# Designing a minibinder for ureidoglycolate lyase

Our target was ureidoglycolate lyase from an unclassified Devosia.

Target sequence: MQIEPITQDGLGDLALLLAAPDGQYRDLPQVVAHDDAPGHHGMAILCPQKIAEGPIQISTLERHPHSAQTFFAVSKTRWLVCLMPSQADGAPDIGEARCFVAGIGDAVCIHTNVWHAGLTVLDADARIAMMMWRSQSGEDGVVHTLETPLSFRL

Starting minibinder: SEEEKRELLEEAYKFFQRFINMYADQAKKQIKKKAEEDGESDEELEEKLERLSENFEEMMEQFEELMEEELEEN

Co-folded model of the target and the binder:
Amino acid sequence: MQIEPITQDGLGDLALLLAAPDGQYRDLPQVVAHDDAPGHHGMAILCPQKIAEGPIQISTLERHPHSAQTFFAVSKTRWLVCLMPSQADGAPDIGEARCFVAGIGDAVCIHTNVWHAGLTVLDADARIAMMMWRSQSGEDGVVHTLETPLSFRL
Amino acid sequence: SEEEKRELLEEAYKFFQRFINMYADQAKKQIKKKAEEDGESDEELEEKLERLSENFEEMMEQFEELMEEELEEN
């Protein structure tokens, strides 16, 4: 499958693209979405290693049923956002999977309940900031492992 | 060029700082709305807003330290 340049049109209803240098912020209550469970807003720094040689393959998917999740790269790298909607039964809709390449200055807010892959960085080991509601219980993640990996090409 | 990438990164960091501030403002609006719906006292609301402000100050400090480290590493 083909990796696409990241655009709001491509992301559709799955995520918000927040891109520099435009700097145009509106009120965006979606980015702080969470349920009534106890918790707090937090930031974590993810430290993915540069992708290994070979095809880009995705086997593990995650969704957060109750929280929106925002990512932005702090390092000089291109990075991938792979996501898809849920089917009616809650399983990932593999036939609708899309993978986008983001760059320096892009931020992406994945909406609640959207299936997505772990972040892949293309050019270097990197640091990516992640912001979301951190549930006190720790129970706001659903994981799905694919029997057959999704494969993407640049 | 490396200079162009550095300049782009510096502009991105200003953008991300503005995003963090907007995020905090949205979270404050949510806390105020929830307090009104739940009938919370002014004292309960003020305590929550103070903790939120401290949390976002720590998040901004964490981000600023990280961006400084990244700019120094080249």

Every structure and outcome here came from a model's predictions, not from an experiment.

## 1. p.Ile20Leu/p.Lys29Arg

The p.Ile20Leu/p.Lys29Arg mutant, set against the starting design, our incumbent, was predicted to be a weaker binder. In the binder's first helix, Ile20 had touched target Phe72 and Met131, whereas leucine reached only Met131. Arg29 preserved the salt bridge to target Asp27, so we might suspect the altered branching at position 20.

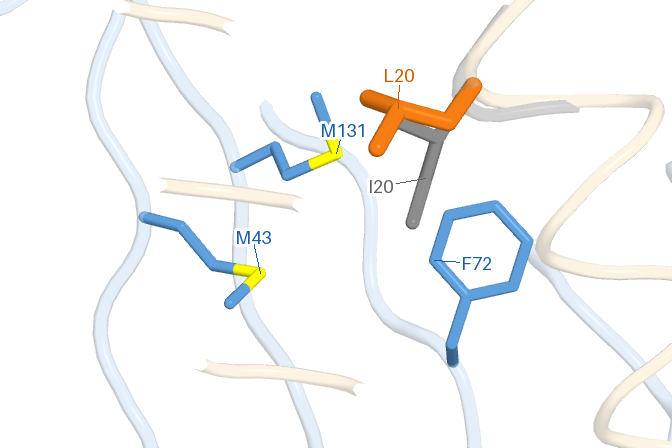
Here is p.Ile20Leu beside target Met43, Phe72 and Met131, with the old side chain gray, the new one orange and the target blue. These views use one predicted model apiece and draw its polar contacts as dashes; the text goes by what most predictions agree on, which may be fewer bonds.

## 2. p.Phe15Lys/p.Arg18Ala

When p.Phe15Lys/p.Arg18Ala was introduced, the predicted complex was weaker. The binder's Phe15 had covered a largely nonpolar target patch including Leu18, Ala20 and Tyr25. Lysine left it for target Phe72 and a hydrogen bond to the Gly105 backbone. Binder Arg18 had only grazed the target, making the missing ring the likelier cause.

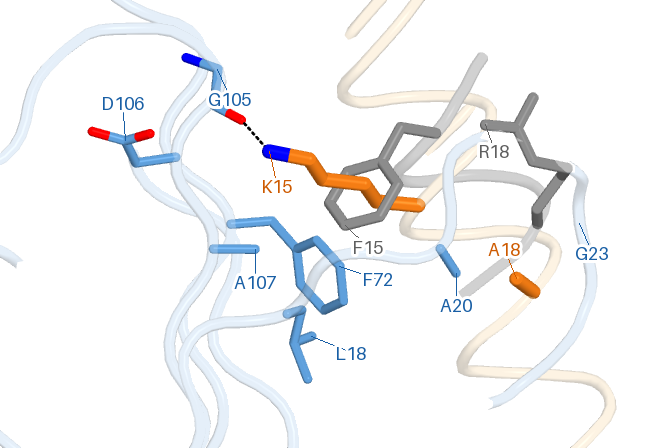
The p.Phe15Lys/p.Arg18Ala mutations are shown with target Leu18, Ala20, Phe72 and Gly105.

## 3. p.Leu9Asp/p.Gln30Tyr

The pair p.Leu9Asp/p.Gln30Tyr weakened predicted binding. Binder Leu9 had rested against target Lys76 and Ile104, but aspartate, short and charged, merely brushed Ser75. Farther along that helix, Tyr30 traded glutamine's hydrogen bonds with the target's Val32 backbone and His34 side chain for one to the His34 backbone. Either change could have mattered.

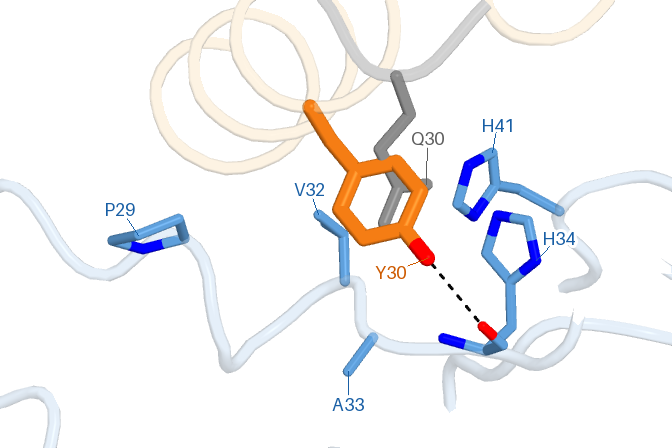
This is p.Gln30Tyr near target Val32, His34 and His41.

## 4. p.Phe15Ile/p.Phe63Trp

Against the incumbent, p.Phe15Ile/p.Phe63Trp lost heavily on predicted affinity. Ile15 retained only Tyr25 from its target patch, suggesting that hydrophobicity without a ring's reach was insufficient. In the binder's second helix, the bulkier Trp63 kept target Met43 and Val74 but exchanged Phe72 for Ala129.

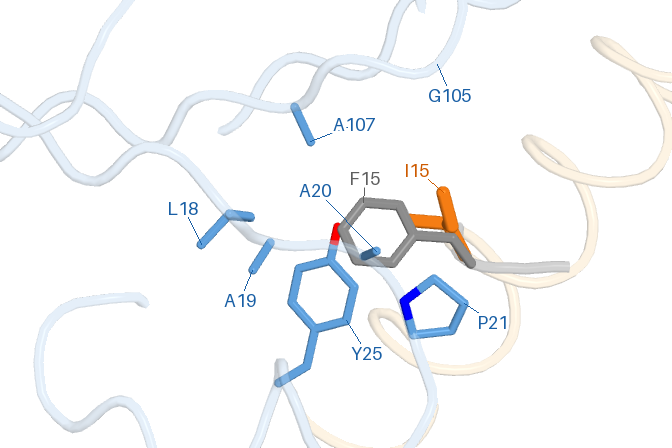
Here p.Phe15Ile appears with target Leu18, Ala20 and Tyr25.

## 5. p.Phe19His/p.Phe63Asn

As modelled, the affinity of p.Phe19His/p.Phe63Asn was lower than the incumbent's. His19 hydrogen-bonded to target Tyr25 but gave up Leu18, Val31, Thr70 and Met131. Asn63 abandoned its hydrophobic partners for a hydrogen bond to target Arg127, and the binder shifted position. The new polar bonds apparently did not repay the lost packing.

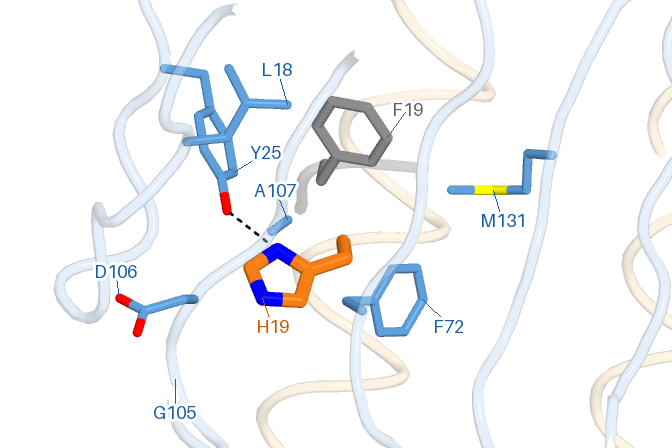
We see p.Phe19His among target Leu18, Tyr25, Phe72 and Met131.

## 6. p.Leu9His/p.Ala27Thr

The p.Leu9His/p.Ala27Thr mutant was predicted to be a much weaker binder than the incumbent. His9 only skimmed target Lys76 and Ile104, while Thr27 kept alanine's contact with target His41. Binder Tyr13 also lost its hydrogen bond to the target's Val74 backbone, but that had happened in every mutant so far. The contacts did not explain so large a drop.

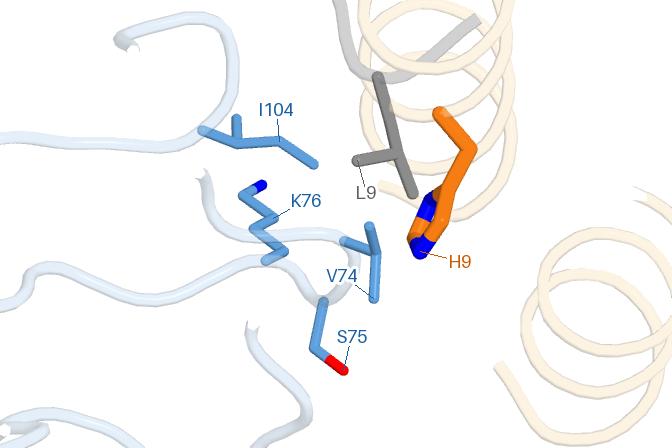
This view shows p.Leu9His with target Val74, Lys76 and Ile104.

## 7. p.Tyr23Asn/p.Glu73Ser

With p.Tyr23Asn/p.Glu73Ser introduced, the modelled complex was far weaker. Consider what the binder's Tyr23 had done: it lay against target Val31, Val32 and Met131 while hydrogen-bonding to His41. The shorter asparagine reached only Val31 and Met131. Near the binder's tail, Ser73 also forfeited a salt bridge to target Arg127, so the blame could be shared.

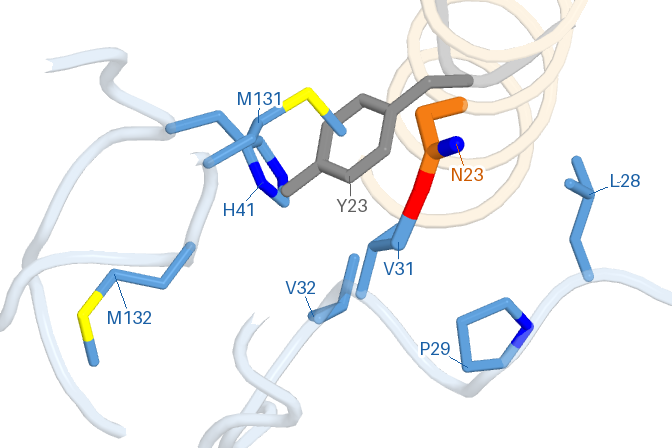
Here is p.Tyr23Asn beside target Val31, Val32, His41 and Met131.

## 8. p.Leu9Gly/p.Tyr23Thr

The p.Leu9Gly/p.Tyr23Thr combination greatly weakened predicted binding. Gly9 had no side chain to offer target Ile104, and glycine also tends to destabilize helices. Thr23 touched only target Val32. It had a hydroxyl, as tyrosine did, but presumably lacked the length to bring it to target His41.

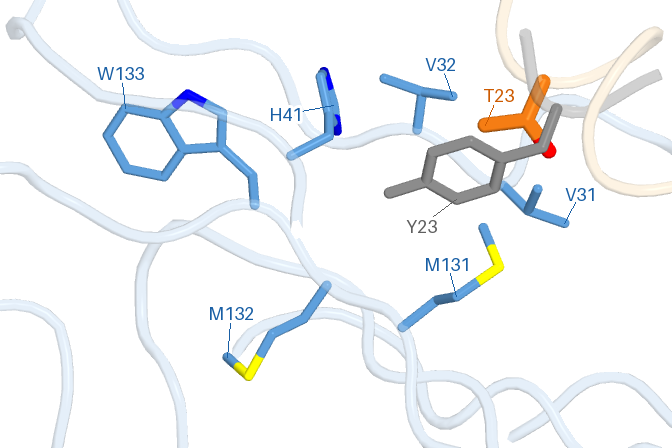
The p.Tyr23Thr mutation is drawn with target Val31, Val32, His41 and Met131.

## 9. p.Glu70Asp/p.Glu73Ala

Against the incumbent, p.Glu70Asp/p.Glu73Ala lost by a wide margin on computed affinity. Late in the binder's second helix, Asp70 kept the salt bridge to target Arg127 but lost glutamate's contact with Val74 and hydrogen bond to Ser75. Ala73 gave up its own bridge to Arg127. Both reach and charge may have counted here.

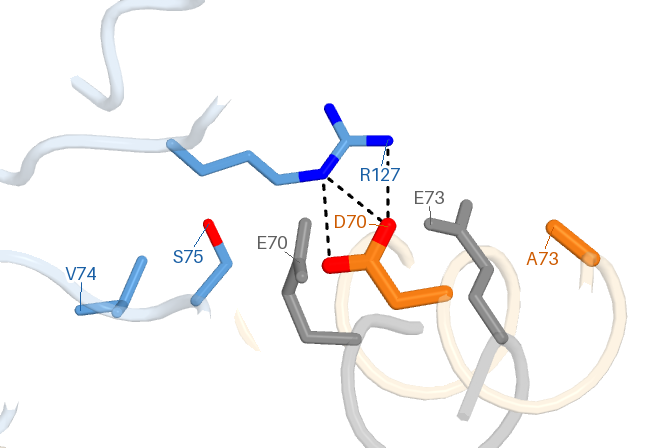
We see p.Glu70Asp/p.Glu73Ala near target Val74, Ser75 and Arg127.

## 10. p.Ile20Phe/p.Gln26His

The predicted affinity of p.Ile20Phe/p.Gln26His was far below the incumbent's. Phe20, like leucine earlier, kept target Met131 and lost Phe72. Binder Gln26 had hydrogen-bonded to target Asp27 and lain along Leu28, Pro29 and Val32, of which histidine retained only Val32. Perhaps neither rigid ring suited its site.

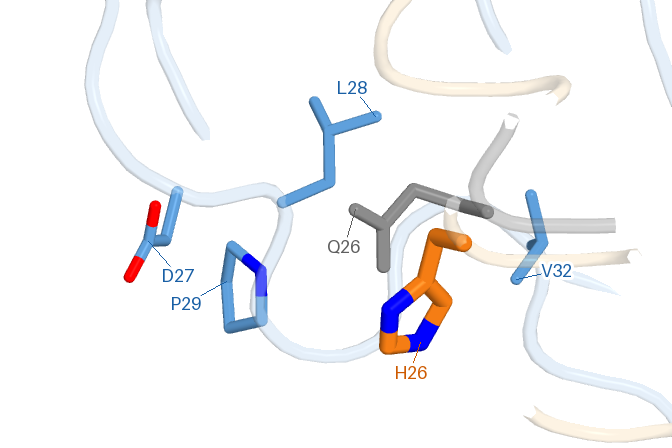
This is p.Gln26His with target Asp27, Leu28, Pro29 and Val32.

## 11. p.Gln26Leu/p.Met59Phe

The p.Gln26Leu/p.Met59Phe mutant, set against the incumbent, was predicted to be a stronger binder. Leu26 gave up the hydrogen bond to target Asp27 but kept Leu28, Pro29 and Val32, nonpolar neighbors suited to leucine. In the second helix, Met59 had met target Gly42, Met43 and Met131, whereas phenylalanine lay along Met43, Ala44 and Ile45. Better hydrophobic packing at either site could explain the gain. Both mutations went forward in the new incumbent.

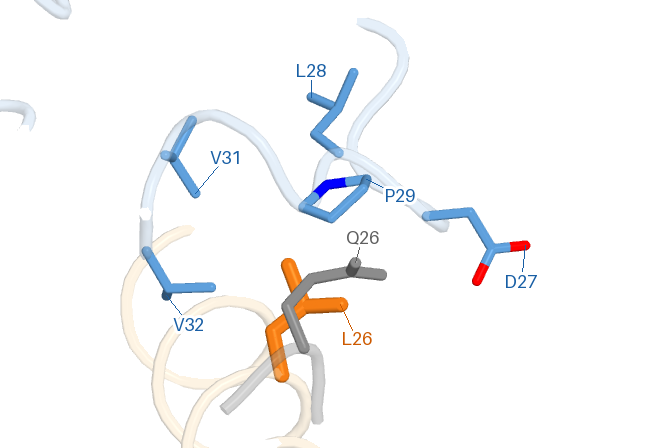
Here p.Gln26Leu appears beside target Asp27, Leu28, Pro29 and Val32.

## 12. p.Ala12Gln/p.Ser53Gln

When p.Ala12Gln/p.Ser53Gln was added, the predicted complex was tighter. Binder Ala12 had touched target Ile104, and the longer glutamine reached Ala20 and Gly105 instead. Binder Leu8 and Phe16 also gained contacts on the target's Ala20–Pro21 loop. Position 53 made no lasting contact before or after, though glutamine may have steadied the helix. We could not separate these effects, and both mutations joined the incumbent.

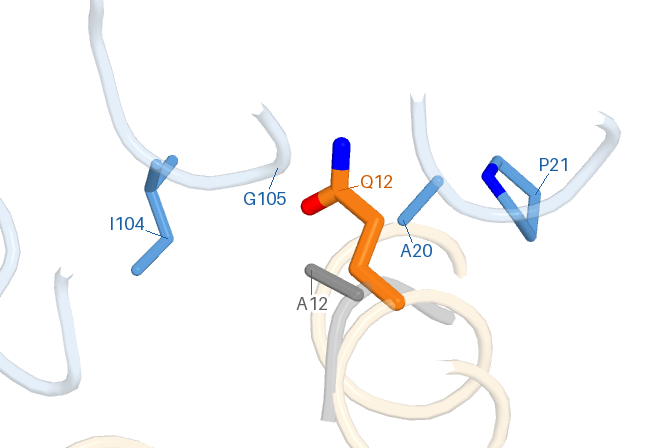
This view shows p.Ala12Gln with target Ala20, Pro21, Ile104 and Gly105.

## 13. p.Tyr23Gln/p.Glu70Asp

The pair p.Tyr23Gln/p.Glu70Asp sharply weakened predicted binding. Gln23 kept target Val31 and Met131 but lost tyrosine's hydrogen bonds to His41 and the Met132 backbone. Binder Glu70 had by now settled against target Ser75 and Lys76, whereas aspartate only brushed Val74. Again, shorter side chains seemed unable to span these gaps.

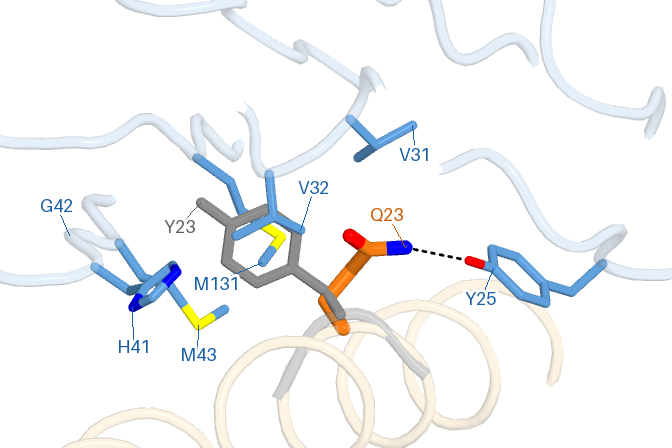
Here is p.Tyr23Gln among target Val31, Val32, His41 and Met131.

## 14. p.Leu8Gln/p.Ile20Met

Against the incumbent, p.Leu8Gln/p.Ile20Met lost heavily on predicted affinity. Gln8 left target Pro21 to hydrogen-bond with Lys76, and Met20 left target Phe72 for Met43 and Met131. Notice that every replacement for binder Ile20 lost Phe72, hinting that its shape mattered, although none was tested alone.

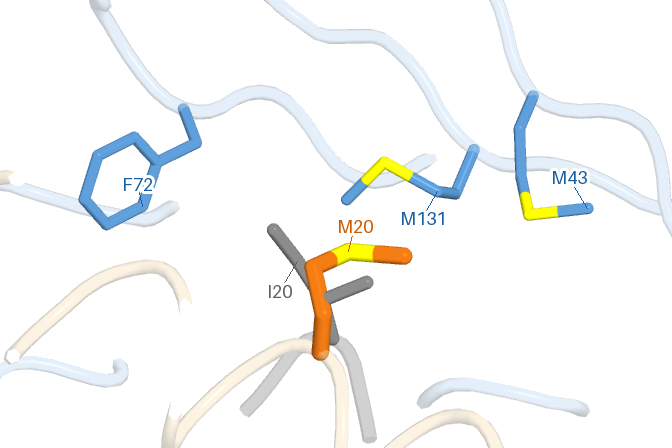
The p.Ile20Met mutation is shown with target Met43, Phe72 and Met131.

## 15. p.Phe15Lys/p.Gln30Arg

As computed, the affinity of p.Phe15Lys/p.Gln30Arg was much lower than the incumbent's. Lys15 hardly met the target, surrendering the ring's contacts from Leu18 to Tyr25. Arg30 hydrogen-bonded to target His34 but lost glutamine's bonds to His41 and the Val32 backbone. The binder also moved, plausibly because its first helix had loosened at both sites.

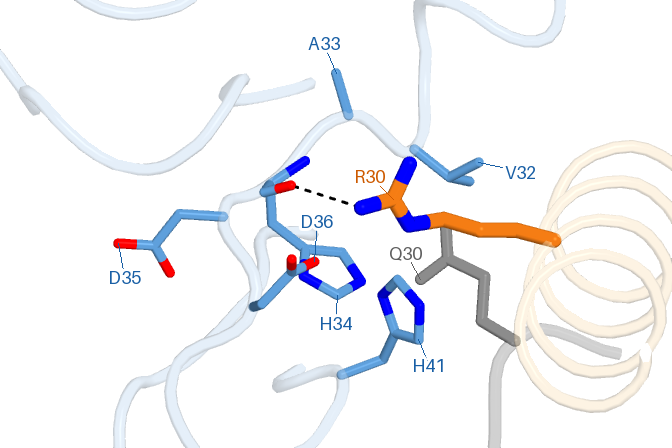
We see p.Gln30Arg beside target Val32, His34 and His41.

## 16. p.Gln62Asn/p.Phe63His

The p.Gln62Asn/p.Phe63His mutant was predicted to be a far weaker binder than the incumbent. The shorter Asn62 no longer reached target Ile45, and the more polar His63 kept target Val74 but lost Phe72. Tryptophan and asparagine at position 63 had lost Phe72 too, suggesting that phenylalanine fitted this spot particularly well.

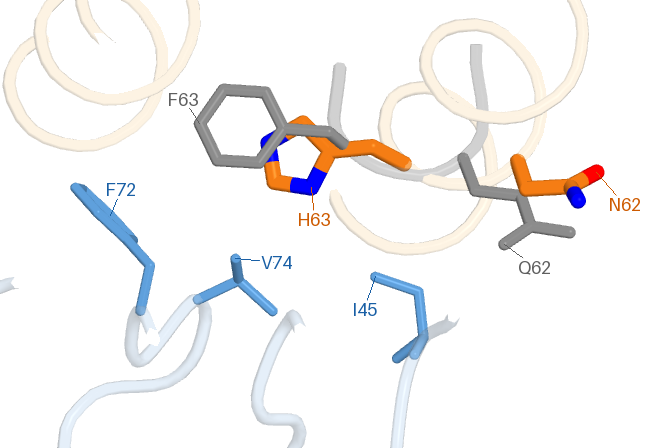
This is p.Gln62Asn/p.Phe63His with target Ile45, Phe72 and Val74.

## 17. p.Glu11Val/p.Phe15Thr

With p.Glu11Val/p.Phe15Thr introduced, the modelled complex was much weaker. Val11 lost glutamate's contact with target Pro21, while Thr15 only grazed target Tyr25. Binder Leu8 and Gln12 also let go of the target's Ala20–Pro21 loop. These small, branched side chains were probably too short to hold it.

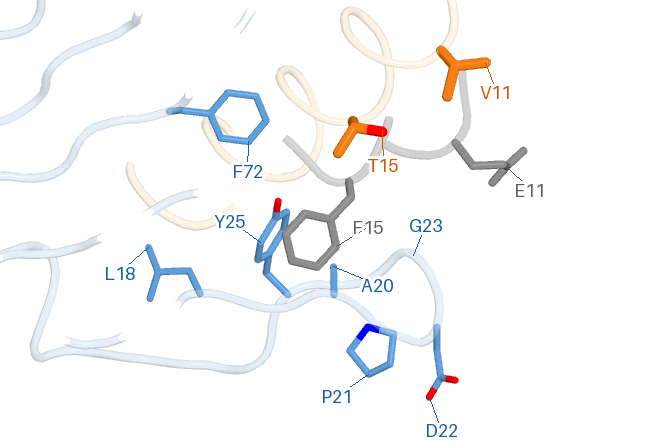
Here p.Glu11Val/p.Phe15Thr appears with target Leu18, Ala20, Pro21 and Tyr25.

## What the predictions favored

So the best design was mutant 12, carrying p.Ala12Gln/p.Gln26Leu/p.Ser53Gln/p.Met59Phe. It had a confidently modelled interface and was predicted to bind far better than the starting design.

Final sequence: SEEEKRELLEEQYKFFQRFINMYADLAKKQIKKKAEEDGESDEELEEKLERLQENFEEFMEQFEELMEEELEEN

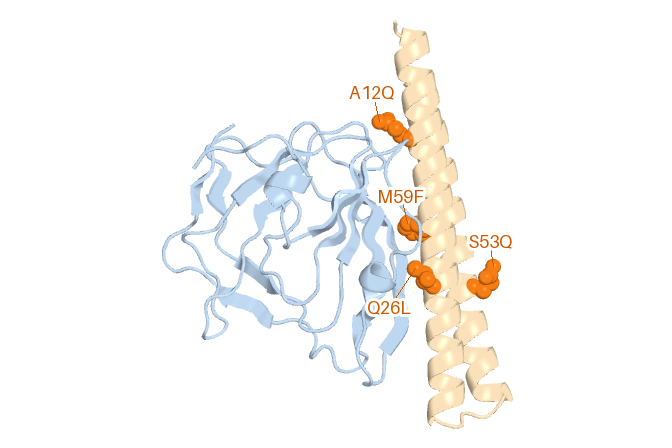
The final complex has the target pale blue and the binder pale orange, with side chains that differ from the start as orange spheres.

What did this target want? Mutations always came in pairs, so these lessons were inferences. The predictions favored an aromatic core on the binder: Phe15 over the target's Leu18–Tyr25 stretch, Phe19 against Val31 and Met131, Phe59 along Met43–Ile45, and Phe63 against Phe72 and Val74. Binder Tyr23 combined that kind of packing with a hydrogen bond to target His41.

Around this core, they favored binder Leu9 at target Ile104, Ile20 at Phe72 and Leu26 at Val32. Polar side chains seemed to need the right reach, with binder Gln12 meeting target Ala20, Gln30 meeting His34 and His41, and Glu70 meeting Ser75 and Lys76. The predictions argued against shrinking the aromatic anchors or making them polar, reshaping Ile20, and shortening or neutralizing the glutamates at the binder's tail.